# Shaping a minibinder against the phosphatase PhoE

A phenylalanine on a loop near the start of the chain is the landmark of this site on PhoE, a broad specificity phosphatase from Micromonosporaceae. The starting design, a 73-residue minibinder, meets the site mainly with its first strand and its helix.

Target sequence: MNLLLVRHAMPAFGPDVPAPEWELSSEGRCEARALARVLPPDALLVASREPKARQTLEPAGSVYTDARFDEVARDEPYEGDFRARRRAYVTGTDYPGWEPRERVAARFAEAVSFWAARAEERPLVIASHGMAMTVWLAATVALADPGAFWADLRLPDLLTVDMAAEQVSRSGSADPPPIP

Starting binder: SFAEQLRVQKIAKTDEGAYRVLMVDDKGNEAFAILSPESLSVRYKGRLYDYDDLQDNSREMRDLVDTIVDALI

The predicted pose of the binder on its target:
Amino acid sequence: MNLLLVRHAMPAFGPDVPAPEWELSSEGRCEARALARVLPPDALLVASREPKARQTLEPAGSVYTDARFDEVARDEPYEGDFRARRRAYVTGTDYPGWEPRERVAARFAEAVSFWAARAEERPLVIASHGMAMTVWLAATVALADPGAFWADLRLPDLLTVDMAAEQVSRSGSADPPPIP
Amino acid sequence: SFAEQLRVQKIAKTDEGAYRVLMVDDKGNEAFAILSPESLSVRYKGRLYDYDDLQDNSREMRDLVDTIVDALI
């Protein structure tokens, strides 16, 4: 199976809308169009139910949604070292009010299995989020340092997953396009 | 870009539809940012970096915006 994971492109942020509901910015939509040029043309496209993830794939075709690809549900305070906290979570730390990692890995894996069966021989492209993808990958492939992997993810990012070899790699041709 | 040195430490929403953001570098120096959908200002090490049009494509501005947005996601 040819499996690609995508971290969504740049969102249009703002305090009046919760982050899970953000849509792509104009820059993010440009990034999504560039991504479509390097995705397999016959791929089955699936995204989380968060609009920014779906919109990242839409220039490439019709996109199904599945909430099992949503970001980690969490009560995160607006203070402290955000990146250190999230890095600790993906590497093993539990926080009150955060989705347990095993639940995230399980729901992601169930969704991958479901959509892989429907893709059959077609490439499967999944648009999701940094922590959810890292947690699933850490449970599924040979990921030497999940914390470093998470910390190095880009907006957007395109990853190739080889389930048989239990490996993940960043596609060189999938680097985000330069900002015009 | 000095954005690579900064980590977001605290975010508050303003009454005017912006974010007030405290960031720190590895030496403990503070950076204070105001980010709205259209503009960004950052005070860091006694200097003001003021970007009054986010459509400008400065690499420095983009790196700062990305750093703050990554904390907000």
């Amino acid at each position: 199976m040819n499996l690609l994971l995508v971290r969504h492109a740049m969102p249009a942020f703002g305090p009046d809308v919760p982050a899970p509901e953000w849509e792509l910015s104009s820059e993010g939509r440009c990034e999504a169009r560039a991504l479509a040029r390097v995705l397999p043309p016959d791929a089955l496209l699936v995204a989380s139910r968060e609009p920014k993830a779906r919109q990242t794939l839409e220039p490439a075709g019709s996109v199904y949604t599945d909430a099992r690809f949503d970001e980690v549900a969490r009560d995160e305070p607006y203070e402290g070292d955000f990146r250190a906290r999230r890095r600790a979570y993906v590497t093993g730390t539990d926080y009150p009010g955060w989705e347990p990692r095993e639940r995230v890995a399980a729901r992601f894996a169930e969704a991958v299995s479901f959509w892989a069966a429907r893709a059959e021989e077609r490439p499967l492209v999944i648009a999701s989020h940094g922590m959810a993808m890292t947690v699933w990958l850490a449970a599924t492939v040979a990921l030497a340092d999940p914390g470093a992997f998470w910390a190095d993810l880009r907006l957007p990012d395109l990853l190739t997953v080889d389930m048989a070899a239990e490996q993940v790699s960043r596609s060189g041709s999938a680097d985000p396009p330069p900002i015009p | 870009s000095f954005a690579e040195q900064l980590r977001v430490q605290k975010i508050a929403k303003t009454d005017e539809g912006a974010y007030r953001v405290l960031m720190v570098d590895d030496k403990g120096n503070e950076a204070f940012a105001i980010l709205s959908p259209e503009s960004l200002s950052v005070r860091y090490k006694g200097r003001l970096y003021d970007y009054d049009d986010l459509q400008d494509n400065s690499r420095e501005m983009r790196d700062l915006v990305d750093t703050i947005v990554d904390a907000l996601i």

All structures and outcomes here are computed predictions, judged at the interface, not measurements. Each round makes one replacement in the baseline, the best binder so far.

## The sheet and helix around target Phe13

We begin with Ser36 to Pro, which, according to the structural model, decreases binding. The serine, in the binder's third strand, only grazes target Phe13, and with proline the complex cannot be placed reliably. Proline lacks a backbone NH and often distorts strands, so the cost may lie in the binder's fold.

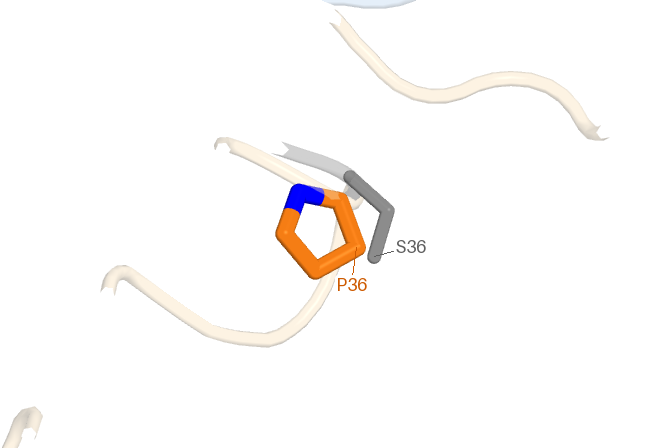
Binder Ser36 to Pro, with the old side chain gray and the new one orange; target residues, blue in the close-ups, are too distant to appear here. The close-ups each come from a single predicted structure, whose polar contacts are dashed; only those that persist from model to model count as bonds in the text.

Val65 to Leu, in the helix, yields a binder predicted to grip about as firmly as the baseline. Valine just brushes target Phe13, whereas leucine rests against both Phe13 and Met10, and binder Arg62 gains a hydrogen bond to the backbone of target Leu155. The added contacts bring no clear benefit, so valine stays.

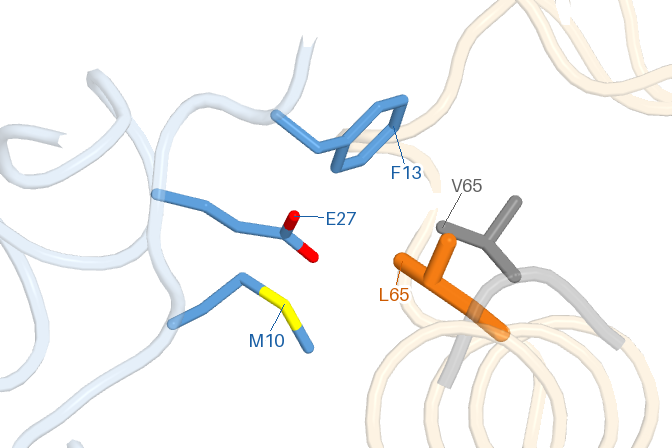
Binder Val65 to Leu, with target Met10, Phe13 and Glu27.

Predicted binding drops with Tyr19 to Val, in the second strand. Tyrosine lies against target Gly14 and Pro15 and hydrogen-bonds to the Gly14 backbone. The valine variant has no dependable pose, perhaps because a short, branched side chain cannot reach this loop as a ring does.

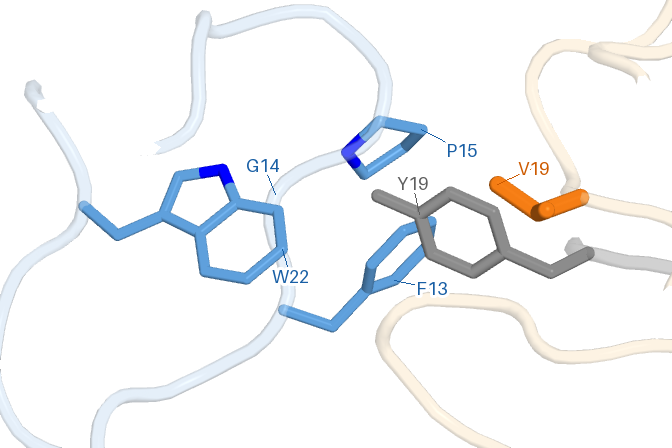
Binder Tyr19 to Val, with target Phe13, Gly14, Pro15 and Trp22.

## The first strand and the end of the helix

In the model, Gln9 to Leu leaves binding essentially unaffected. Both residues lie against target Asp81 and make a backbone-to-backbone hydrogen bond with Gly80. That bond needs no particular side chain, and the glutamine amide seems dispensable.

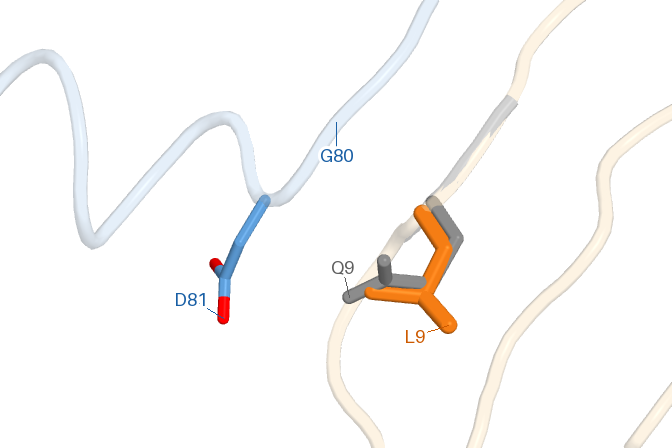
Binder Gln9 to Leu, with target Gly80 and Asp81.

Leu72 to Ile gives a binder expected to hold less firmly than the baseline. Leucine, at the end of the helix, sits against target Trp22, while isoleucine leaves the pose uncertain. The two are equally large and greasy, so shape probably matters: isoleucine branches next to the backbone, which may suit neither the helix nor the tryptophan ring.

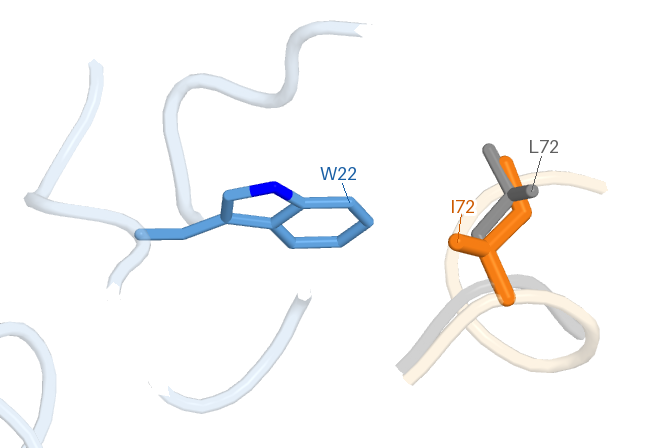
Binder Leu72 to Ile, with target Trp22.

Computed binding stays level with Lys13 to Leu. This first-strand lysine touches target Pro15 and hydrogen-bonds to its backbone, and leucine keeps only the touch. Presumably the bond is worth little, or better nonpolar contact offsets its loss.

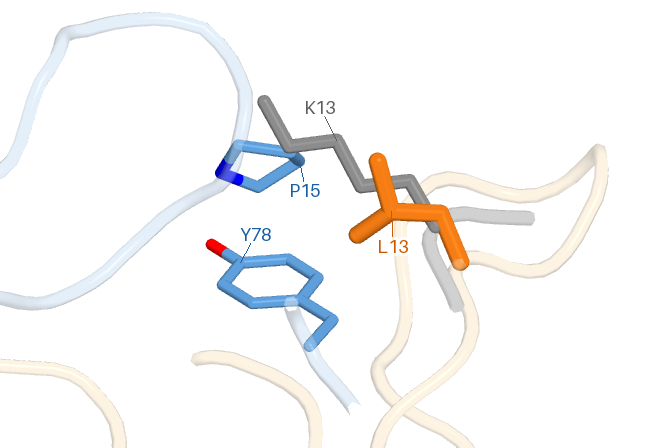
Binder Lys13 to Leu, with target Pro15 and Tyr78.

According to the model, Ala71 to Arg decreases binding sharply. The helix alanine nestles against target Phe82, with its backbone hydrogen-bonded to Arg86. Arginine gives no trustworthy pose, plausibly because it brings both bulk and positive charge to a close approach beside a target arginine.

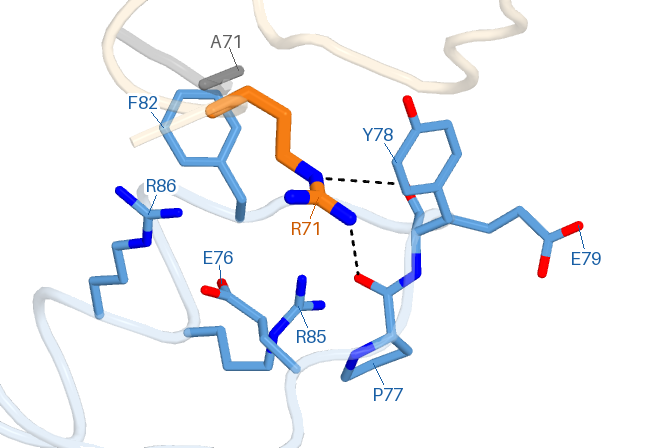
Binder Ala71 to Arg, with target residues including Tyr78, Phe82, Arg85 and Arg86.

Ala71 to Glu also yields a weaker predicted grip than the baseline, though the loss is smaller. Again no reliable pose replaces alanine's contacts with target Phe82 and Arg86. Since both charges lose, the likely problem is fitting a long, charged side chain here, with repulsion perhaps adding to arginine's penalty.

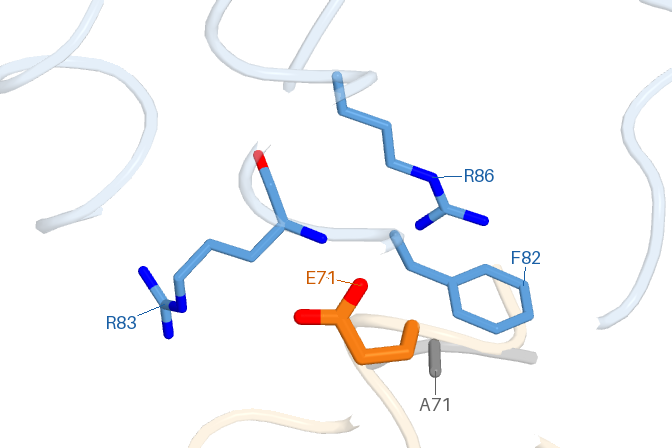
Binder Ala71 to Glu, with target Phe82, Arg83 and Arg86.

Predicted binding rises with Gln9 to Met, which enters the baseline. Methionine keeps the backbone bond to target Gly80 and the contact with Asp81, and now also lies against Gly80. Leucine gave no gain, so hydrophobicity alone is not the explanation; a flexible, unbranched, nonpolar chain may settle better over the glycine.

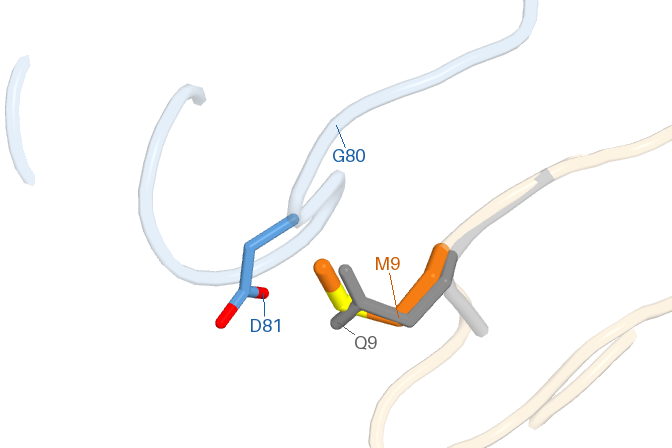
Binder Gln9 to Met, with target Gly80 and Asp81.

The model has Asp70 to Glu increasing binding, and this replacement is carried forward too. Either acid forms salt bridges from the helix to target Arg7 and Arg83, with its backbone hydrogen-bonded to Arg86. The unchanged contacts do not explain the gain, although the extra methylene may let the carboxylate meet the arginines more comfortably.

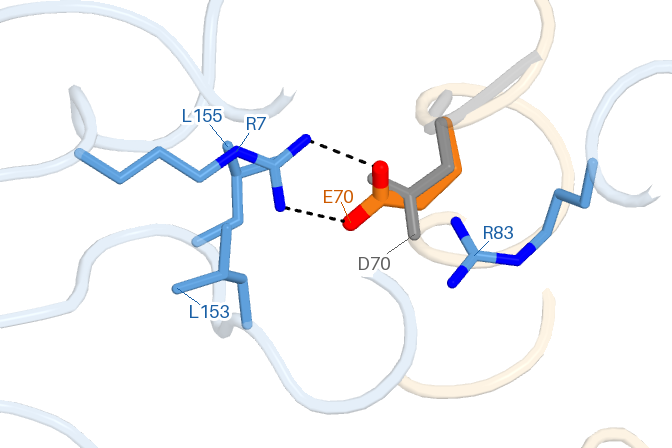
Binder Asp70 to Glu, with target Arg7, Arg83, Leu153 and Leu155.

## The flanks of the site

Tyr19 to Phe produces a binder predicted to hold just about as firmly as the baseline. Here tyrosine touches target Phe13, Gly14 and Pro15 and bonds to the Gly14 backbone, whereas phenylalanine keeps only the Phe13 contact. Set beside the valine result, this suggests that the ring matters more than the hydroxyl. Tyrosine remains.

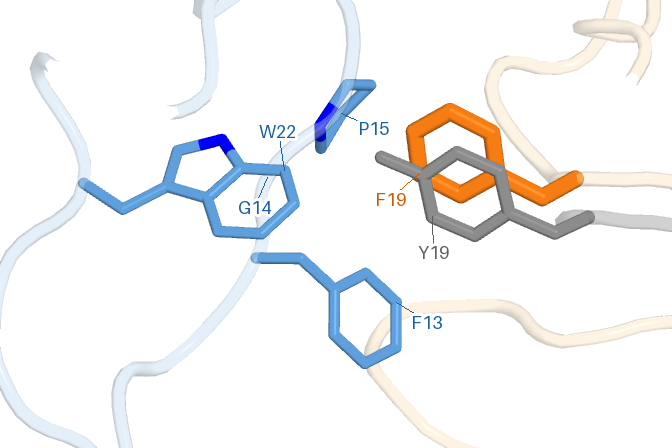
Binder Tyr19 to Phe, with target Phe13, Gly14, Pro15 and Trp22.

With Gln55 to Lys, modelled binding holds steady. The glutamine, in a binder loop, skims target Ser26, and lysine finds no lasting partner. This position appears too peripheral to contribute much.

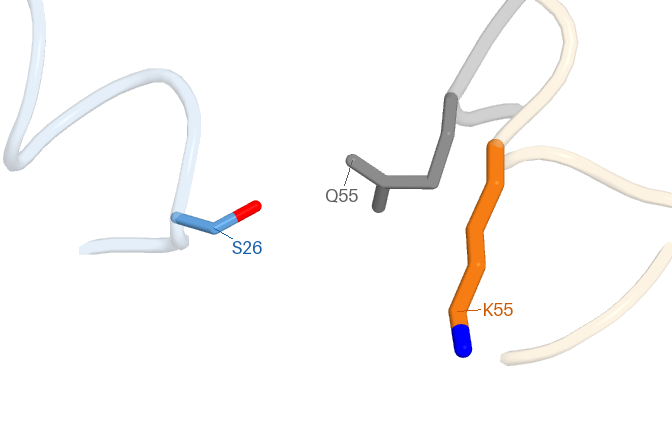
Binder Gln55 to Lys, with target Ser26.

According to the prediction, Asp66 to Tyr increases binding, and it joins the baseline. The helix aspartate lies against target Met10, with no salt bridge to reward its charge. Tyrosine instead reaches target Leu155, resting on it and hydrogen-bonding to its backbone, while binder Val65 settles against target Phe13. A ring with a polar tip seems well matched to a spot offering both a greasy side chain and an accessible backbone.

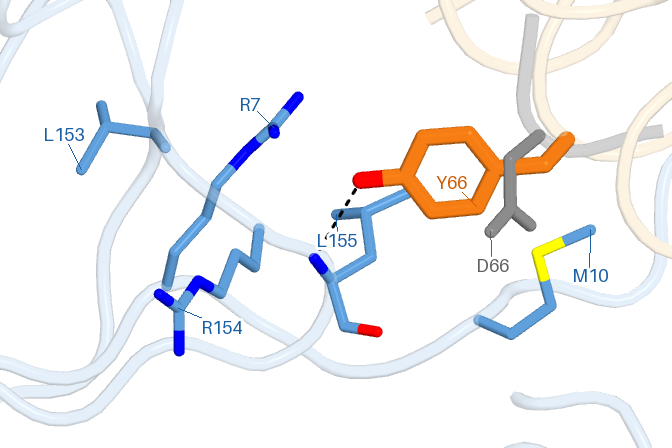
Binder Asp66 to Tyr, with target Arg7, Met10, Leu153, Arg154 and Leu155.

## The strand pairing and the helix face

Val8 to Trp makes a binder expected to grip less firmly than the baseline. Valine pairs backbone to backbone with target Phe82 and sits against it, but tryptophan lands on Glu79 and Gly80. Binder Leu6 and Met9 now touch target Phe82, and binder Ala3 meets target Arg83. Meanwhile Met9 stops resting on target Gly80 and Asp81, and binder Arg7 loses its salt bridge to Asp81. The bulky ring apparently pushes the strand out of register.

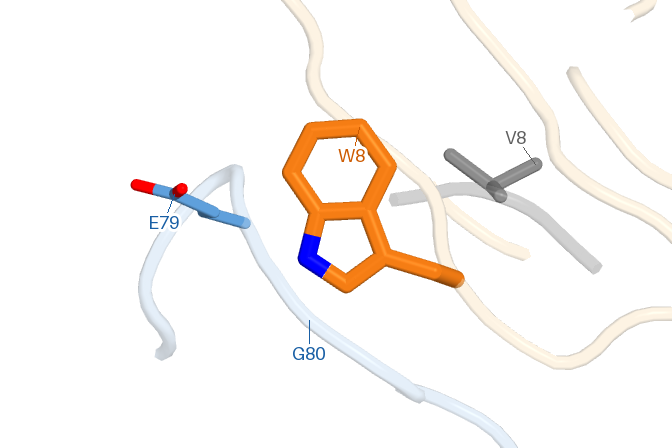
Binder Val8 to Trp, with the old binder laid onto the new pose and target Glu79 and Gly80 drawn.

Predicted binding falls with Val65 to Gln. Glutamine trades valine's contact with target Phe13 for one with Met10. Binder Pro37 moves against target Phe13 and Pro15, but binder Lys13 stops resting on Pro15, and binder Tyr19 loses both its contact and its hydrogen bond with target Gly14. Leucine was tolerated on an earlier baseline, so this position probably needs a nonpolar side chain to help seat the Phe13 loop.

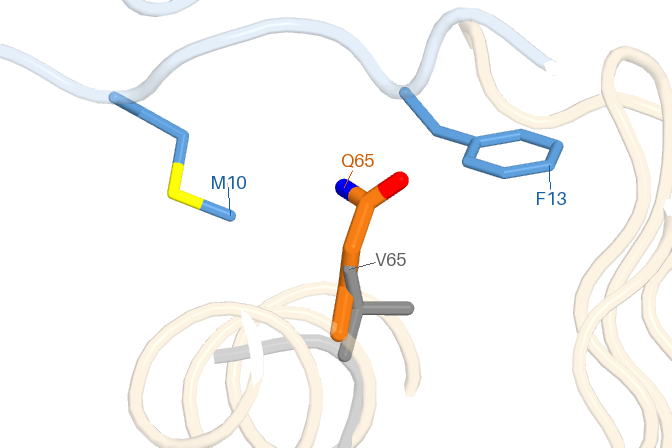
Binder Val65 to Gln, with target Met10 and Phe13.

## The complete interface

The best design combines Gln9 to Met, Asp70 to Glu and Asp66 to Tyr. It is predicted to bind far better than the starting binder, with a confidently modelled interface.

Final binder: SFAEQLRVMKIAKTDEGAYRVLMVDDKGNEAFAILSPESLSVRYKGRLYDYDDLQDNSREMRDLVYTIVEALI

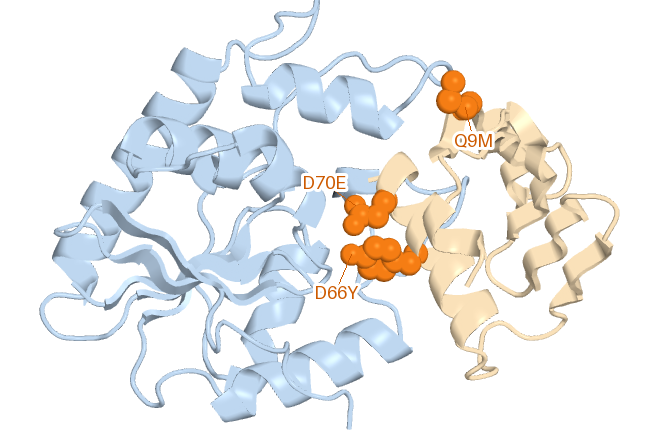
The final complex, with the target pale blue, the binder pale orange and the side chains that differ from the start as orange spheres.

The predictions favor a first strand that pairs through its backbone with target Tyr78, Gly80 and Phe82. It carries a compact valine at binder position 8 and a flexible methionine at 9, flanked by binder Arg7 and Lys10, which form salt bridges to target Asp81 and Glu79.

Around target Phe13, they favor an aromatic ring at binder position 19 and valine or leucine at 65, alongside the untested binder Leu35, Leu54 and Val69. The helix does best with tyrosine at 66 for target Leu155, glutamate at 70 for target Arg7 and Arg83, alanine at 71 for target Phe82 and leucine at 72 for target Trp22. The backbone of binder residues 70, 71 and 73 engages target Arg86.

Binder positions 13 and 55 tolerate the replacements tried. The predictions argue against proline at 36, valine at 19, tryptophan at 8, glutamine at 65, isoleucine at 72 and, above all, a long, charged side chain at 71, especially arginine.